Researcher: The target is the ribosome-associated translation inhibitor RaiA from a Gemmatimonadota bacterium: MKVEIVARHCELDDALREKAESIVDRWPRYDSSASHARLAFDVQGSSHTVDAQVWRDRHEPVAAKGEGGDFRAALDEVDERIRRILRKDKQKRSKHQTEPADFPG

The starting design is a 77-residue minibinder: SSLEGMRLYRRSDGRYVLAAFFERDADGTVRVNIYDPNGRKVAEEPNVPPADRKAAADRLAREILADPDFRRSLEYQ

Predicted complex (target, then binder):
């Protein structure tokens, strides 16, 4: 699975980058159509966020945000949310899309 | 910047063809990024007032969908 990592107002060490890549590589296990992901890491003060966008073959993308006191926590939260979306969407294919689309809870 | 939502564009048969993602920048403006079904960015517009984000996305999407090269790329997916 292809992953693009973006860091804004921060730098990511190798361990965090490897964790992010490992997490993304597991997402196709929940939905085999997942083909490309973009993760955007940002920090403002002590608030760390990870935004995830996941593109799928012949299906709409899914997206989620994670937040925490450090990037590991934010990454774990976004992983949990993406996994939940992929499991739910796999079991039930919607013929309608929300307008406007609103991915943050 | 922070991801604030998305807007999906579909053909009449329901097949998804473009996604606009809205990112809030530190100055309070929105960046509109448009992606094709393969996750390639095909357009962007920075410095959009939040109230205008849908109109900006719709304008960009109309321009992209009118492009014959883009329309041909959809046929080979």
């Amino acid at each position: 699975m292809k992953v693009e990592i973006v860091a804004r107002h921060c730098e990511l060490d190798d361990a965090l980058r490897e964790k992010a890549e490992s997490i993304v590589d597991r997402w196709p296990r929940y939905d085999s159509s997942a083909s490309h992901a973009r993760l955007a890491f940002d920090v403002q003060g002590s608030s760390h966020t990870v935004d995830a966008q996941v593109w799928r073959d012949r299906h709409e993308p899914v997206a989620a945000k994670g937040e925490g006191g450090d990037f590991r926590a934010a990454l774990d939260e976004v992983d949990e949310r993406i996994r939940r979306i992929l499991r739910k969407d796999k079991q039930k294919r919607s013929k309608h899309q929300t307008e406007p689309a609103d991915f943050p809870g | 910047s922070s991801l604030e939502g998305m807007r999906l564009y579909r053909r009449s048969d329901g097949r998804y063809v473009l996604a606009a993602f809205f990112e809030r920048d530190a100055d309070g403006t929105v960046r509109v990024n448009i992606y094709d079904p393969n996750g390639r960015k095909v357009a962007e517009e920075p410095n959009v007032p939040p109230a205008d984000r849908k109109a900006a996305a719709d304008r960009l999407a109309r321009e992209i969908l009118a492009d014959p090269d883009f329309r041909r790329s959809l046929e080979y997916q």

Where does it sit?

Modeller: Across the target's sheet and neighbouring loops. The binder's N-terminus and first strand meet target Arg8, Asp42, Asp51, Gln53 and Lys65, and reach the loop carrying Glu60 and Pro61. Its second strand meets target Gln53, Pro61, Arg8 and Arg38, and its third rests on target Trp55. All structures and outcomes here are computed, not measured.

Researcher: What does S2A/L3A/M6Q/Y16R do to the interaction?

Modeller: It is predicted to loosen it greatly. Binder Ser2 hydrogen-bonds to target Lys65, while binder Leu3, Met6 and Tyr16 pack against target Phe103, Ala101 and Pro61, respectively. The mutant cannot be placed reliably, so lost packing is only a plausible cause.

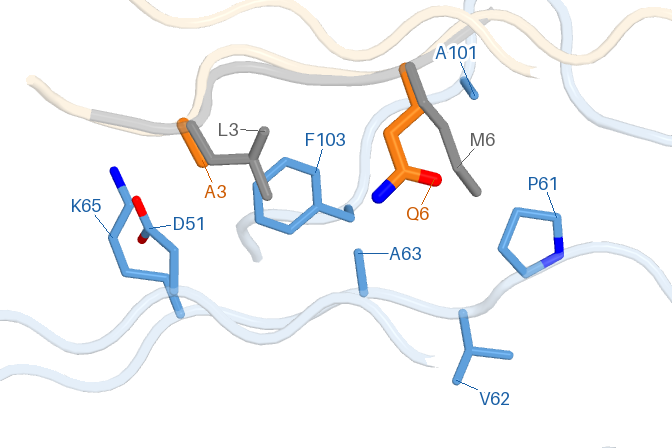
M6Q and L3A overlaid on the earlier pose near target Asp51, Ala101 and Phe103, with old side chains gray, new ones orange and target residues blue. The close-ups each come from a single predicted structure, whose polar contacts are dashed; the discussion ignores those that don't recur across predictions.

Researcher: Is L8N/E23F/Y35L/G39I a gain-of-affinity mutant?

Modeller: No, predicted affinity falls sharply, and no dependable pose emerges. Binder Glu23 forms salt bridges with target Arg8 and Arg38, which phenylalanine cannot do, and binder Tyr35 lies against target Trp55. Losing the charge or the ring could matter, but neither is tested alone.

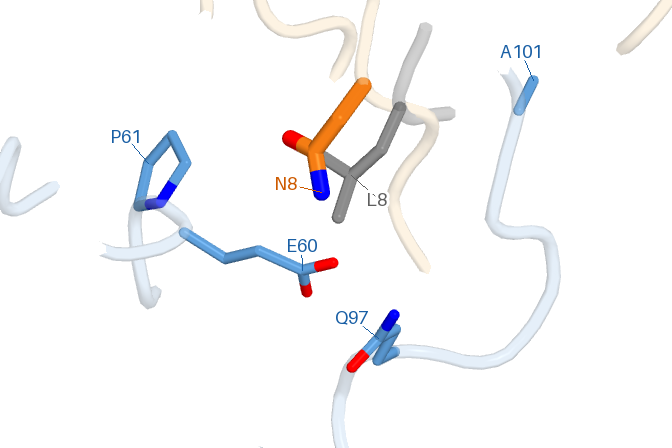
L8N near target Glu60 and Pro61.

Researcher: Does E4D/M6L/A19L/P37S weaken or strengthen the grip?

Modeller: It greatly weakens the modelled grip. Binder Met6 rests on target Ala101, and binder Ala19 on target Pro61. Leucines might fit these spots poorly, but without a trustworthy pose the cause stays open.

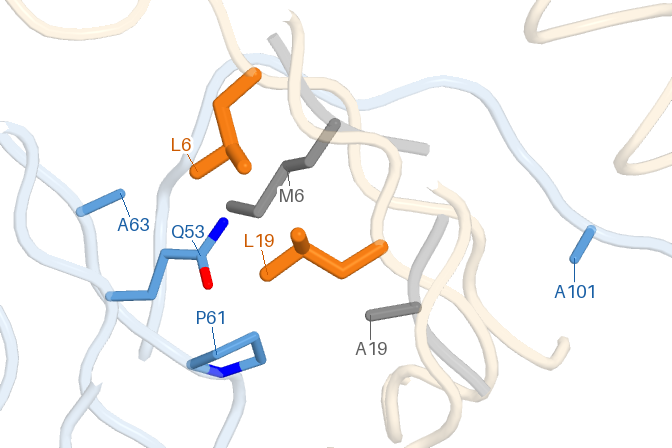
M6L and A19L near target Pro61 and Ala101.

Researcher: Is E4K/R15H/F21N/Q77R deleterious to binding?

Modeller: Yes, severely so in the prediction, with no settled pose. R15H removes a like charge near target Arg58, but Q77R may introduce another. F21N removes a second-strand ring that covers target Gln53 and Pro61, plausibly a costly loss.

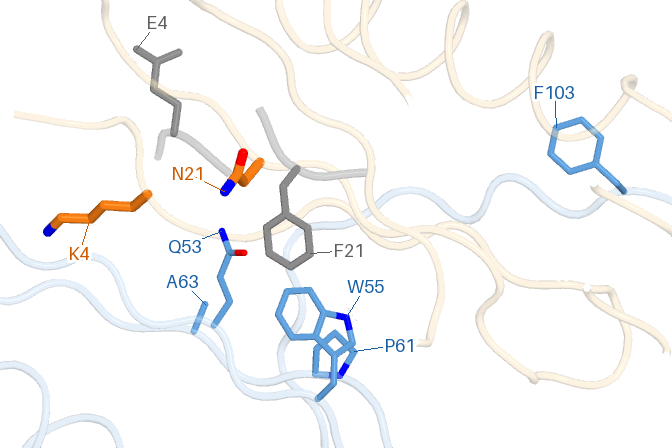
F21N and E4K near target Gln53, Pro61 and Phe103.

Researcher: Briefly: L8T/A26H and binding?

Modeller: A predicted improvement, making this the current lead. On the first strand, binder Leu8 packs against target Glu60 and Pro61; the smaller, polar threonine hydrogen-bonds to Glu60 and has a backbone hydrogen bond with target Gln97. Binder loop residue Ala26 has no lasting contact, whereas histidine reaches target His9 and Gln44 and hydrogen-bonds to Asp42. The pose shifts, bringing binder Met6 onto target Pro61. Either change could be responsible.

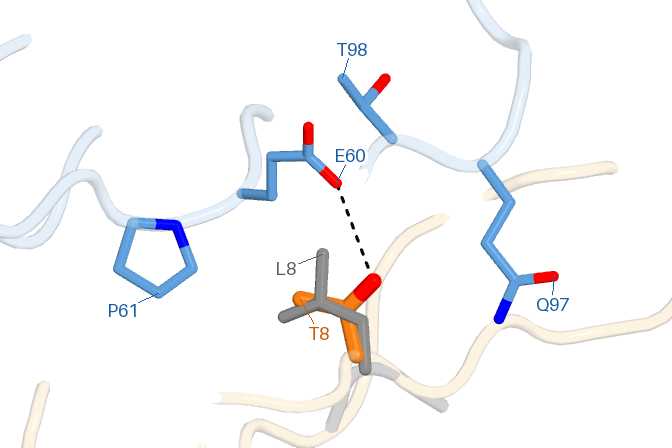
L8T near target Glu60, Pro61 and Gln97.

Researcher: What does L3M/E4W do to the current lead's interaction?

Modeller: It is expected to loosen it greatly. Methionine at binder position 3 keeps target Asp51 and Gln53 but exchanges Phe103 for Ala63 and Ala64, while the tryptophan only grazes the target. Binder His26 loses its contacts with target His9 and Asp42, gaining a hydrogen bond to Gln44. Leucine's branched shape may fit better.

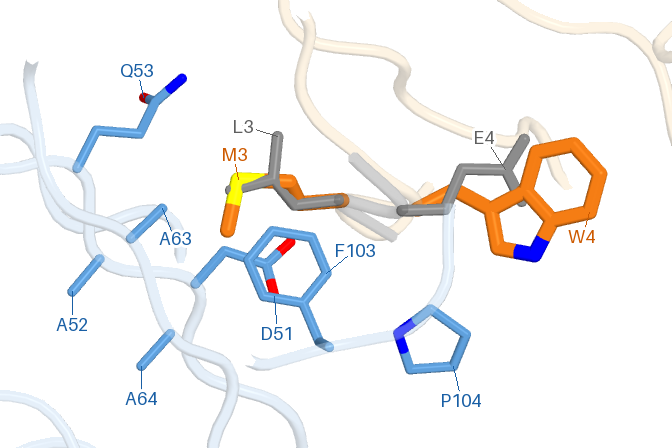
L3M and E4W near target Asp51, Ala63 and Phe103.

Researcher: Does L3I/E4Y/M6V/Y16L gain affinity?

Modeller: No, computed affinity drops steeply, and the placement is uncertain. Binder Leu3 packs around target Gln53, and binder Met6 and Tyr16 against target Pro61. Their replacements remain hydrophobic, suggesting that shape matters too.

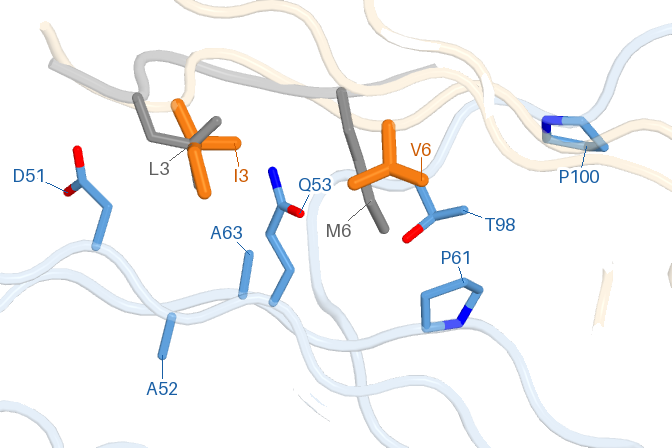
L3I and M6V near target Asp51, Gln53 and Pro61.

Researcher: Is the grip weaker or stronger with S2R/A19I?

Modeller: Weaker, by prediction. Binder Ser2 hydrogen-bonds to target Lys65; arginine instead meets target Thr49 and pairs with Glu67, but puts positive charge beside that lysine. Binder Ile19 keeps the contact with target Pro61. Binder Leu3 and Met6 lose target Phe103 and Pro61, respectively, which may help outweigh the new salt bridge.

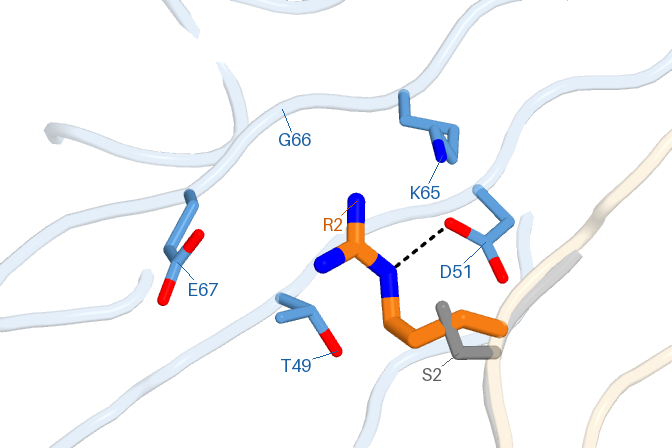
S2R near target Thr49, Lys65 and Glu67.

Researcher: Is G5M/E23D deleterious?

Modeller: Yes, predicted binding declines. Binder Met5 reaches target Ala63, Ala64 and Lys65, where glycine offered little, but the shorter binder Asp23 keeps target Arg8 and loses Arg38. The pose shifts, and despite new contacts elsewhere, binder Ser1 and Leu3 lose hydrogen bonds to target Arg8, Asp42 and Asp51. Extra packing apparently does not compensate.

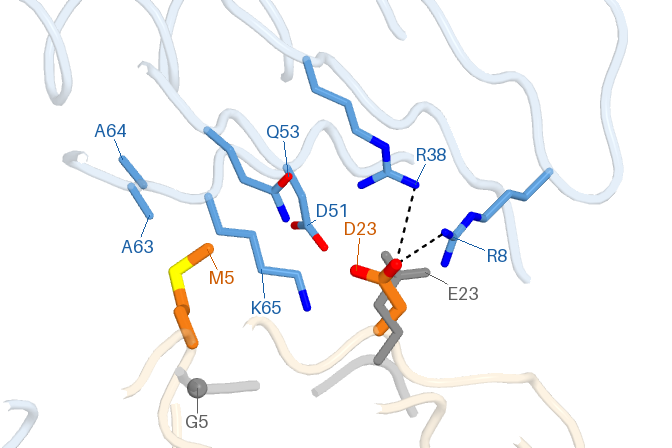
G5M and E23D near target Arg8, Arg38 and Ala63.

Researcher: Briefly: A19S/F21W/G39A/R71W and binding?

Modeller: Modelled binding improves, and this becomes the current lead. Binder Trp21 covers target Gln53, Trp55, Pro61 and Ala63, as phenylalanine does in the previous lead, but with a broader ring. Binder Ala39 packs against target His36 and Trp55, which glycine only brushes. Binder Ser19 eases off target Pro61, and binder position 71 has no stable contact either way. Fuller packing around target Trp55 is a reasonable explanation, though no change is isolated.

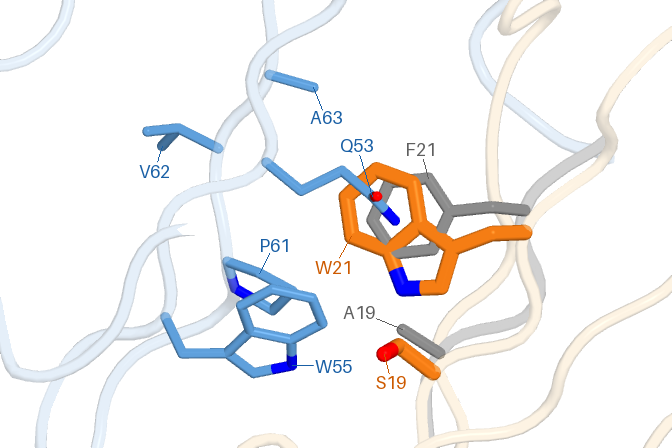
F21W and A19S near target Gln53, Trp55 and Pro61.

Researcher: What does S2D/N38S do to the interaction?

Modeller: It loosens the predicted interaction considerably. Binder Asp2 loses serine's hydrogen bond to target Lys65, despite the complementary charge, while binder position 38 still only skims target His36. The pose moves, and binder Ser1 and Leu3 lose their hydrogen bonds, suggesting a dislodged N-terminus.

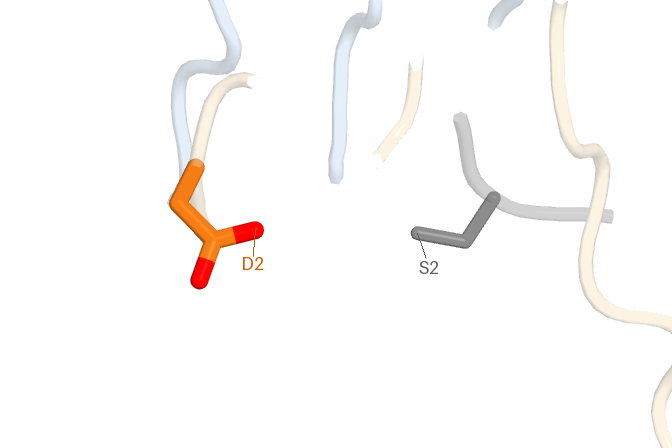
S2D, with the old binder overlaid on the new pose and no target residue close enough to draw.

Researcher: Is E4K/M6E/Y9F/E23R a gain-of-affinity mutant?

Modeller: No, expected affinity is far lower, with no credible pose. E23R reverses the charge facing target Arg8 and Arg38, and M6E puts a charge where methionine covers target Pro61. Repulsion and lost packing are both plausible.

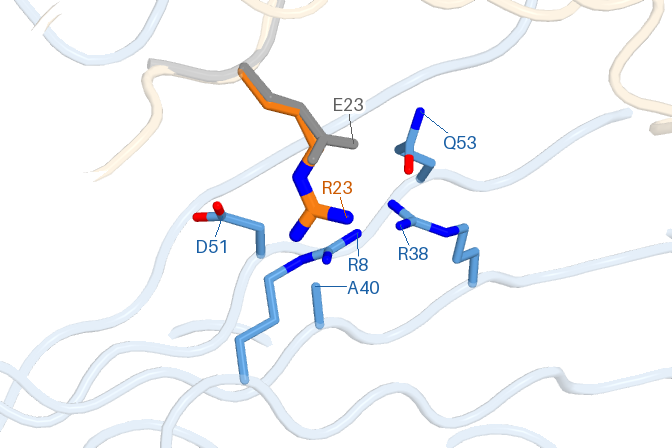
E23R overlaid on the earlier pose near target Arg8 and Arg38.

Researcher: Does M6A/A39V weaken or strengthen the grip?

Modeller: It weakens the computed grip substantially. Binder Ala6 loses methionine's packing against target Pro61, while binder Val39 still meets target His36 and Trp55. Binder Ser1 also loses its backbone bond to target Asp42. Too little reach at 6 or too much bulk at 39 could be responsible.

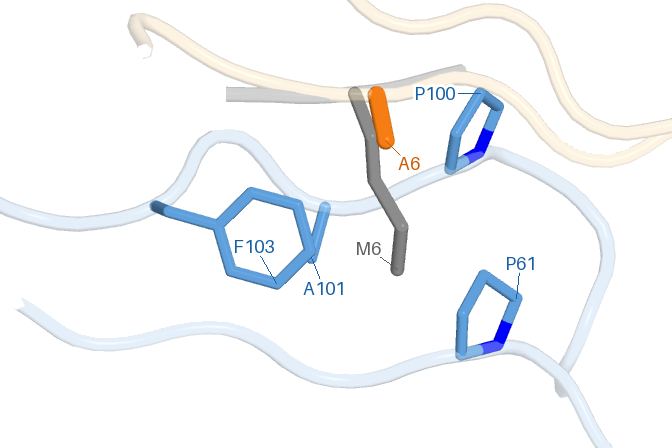
M6A near target Pro61, Ala101 and Phe103.

Researcher: Is R7M/A39F deleterious?

Modeller: Yes, it is predicted to be strongly deleterious. Binder Arg7 lies against target Glu99, a contact methionine loses. Binder Phe39 meets target His36 and Trp55 just as alanine does, so its bulk brings no new partner. Either change might carry the penalty.

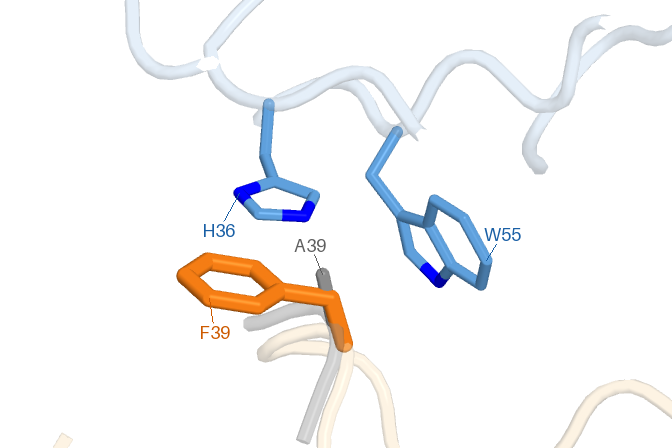
A39F near target His36 and Trp55.

Researcher: Briefly: E4D/P37A and binding?

Modeller: Predicted binding is badly impaired. Binder Glu4 and Pro37 only brush target Phe103 and Trp55, respectively, so their contacts explain little. The pose shifts: binder Asp36 gains a backbone bond to target Trp55, but binder Ser1, Ser2 and Leu3 lose hydrogen bonds. Altered backbone preferences may be involved.

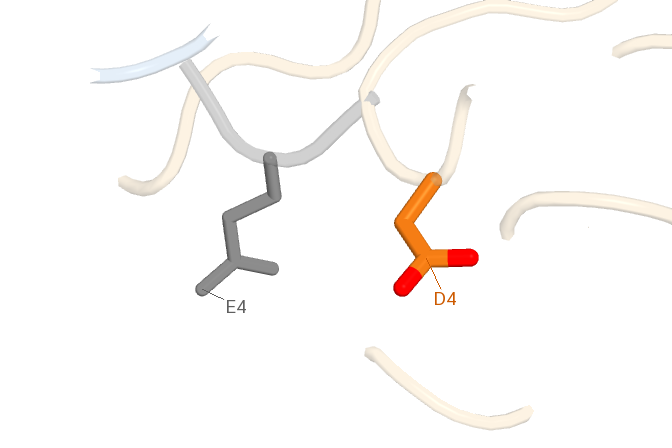
E4D, with the old binder overlaid on the new pose and no target residue within drawing range.

Researcher: What does E4W/M6T/T8Q/Y35K do to the interaction?

Modeller: It greatly loosens the modelled interaction, leaving the pose unresolved. Binder Met6, Thr8 and Tyr35 pack against target Pro61, Glu60 and Trp55, respectively, so several supports may be disturbed together.

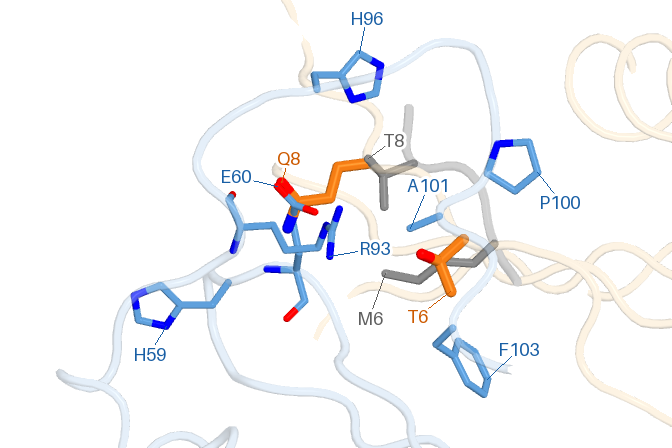
T8Q and M6T overlaid on the earlier pose near target Glu60 and Ala101.

Researcher: Does K41L/V42L gain affinity?

Modeller: Yes, predicted affinity improves, and this becomes the current lead. Binder positions 41, in a loop, and 42, on the fourth strand, have no stable target contact before or after. Nearby, binder Asn38 gains a backbone hydrogen bond to target His36, so the leucines may help indirectly by positioning that loop.

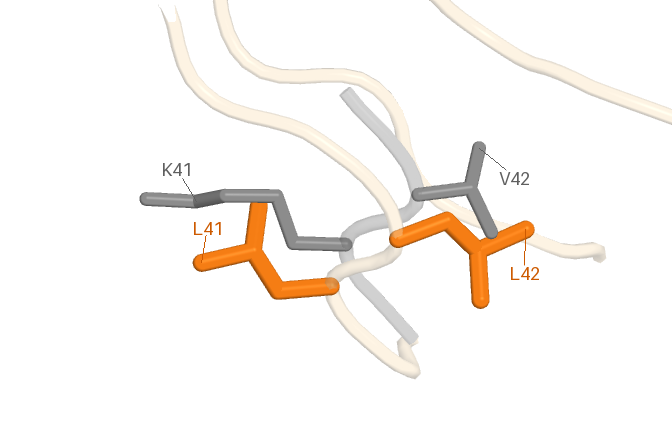
K41L and V42L, with no target residue close enough to draw.

Researcher: Does S2T/E4K/G5D/M6F weaken or strengthen the grip?

Modeller: It is predicted to weaken it greatly. Binder Thr2 loses serine's bond to target Lys65, and binder Phe6 keeps target Pro61 but trades Ala101 for Ala63. The pose shifts, and although binder His26 gains contacts, binder Ser1 and Leu3 lose backbone bonds to target Asp42 and Asp51. The N-terminus again appears unseated.

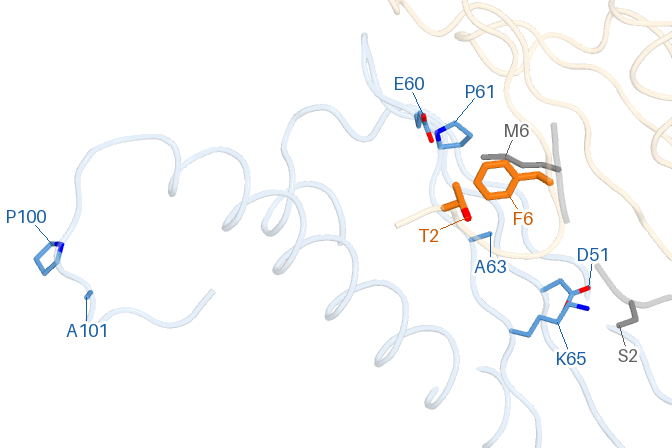
M6F and S2T near target Pro61, Ala63 and Lys65.

Researcher: Which design is best overall?

Modeller: The one carrying L8T/A19S/F21W/A26H/G39A/K41L/V42L/R71W, which has a confidently modelled interface and far better predicted binding than the start: SSLEGMRTYRRSDGRYVLSAWFERDHDGTVRVNIYDPNARLLAEEPNVPPADRKAAADRLAREILADPDFWRSLEYQ

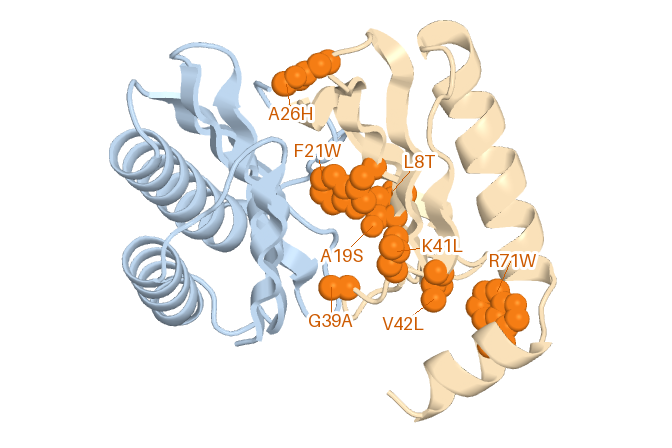
The final complex, with the target pale blue, the binder pale orange and side chains that differ from the start as orange spheres.

Researcher: What does this target want from a binder?

Modeller: The predictions favor a seated N-terminus: binder Ser1 bonded to target Arg8 and Asp42, a small hydroxyl from binder Ser2 at target Lys65, and binder Leu3 against target Asp51, Gln53 and Phe103. Around target Pro61 and Trp55, they favor the binder's flexible Met6, aromatic Tyr16, Trp21 and Tyr35, and small Ala39.

They also favor matched polar partners: binder Thr8 and Arg10 for target Glu60, binder His26 for target Asp42, and binder Glu23, long enough to reach target Arg8 and Arg38.

They disfavor shortening or reversing that acid, charging binder position 2, enlarging Ala39, and adding contacts at the expense of the N-terminal hydrogen bonds. Because every mutant combines changes, these preferences for individual positions remain inferences.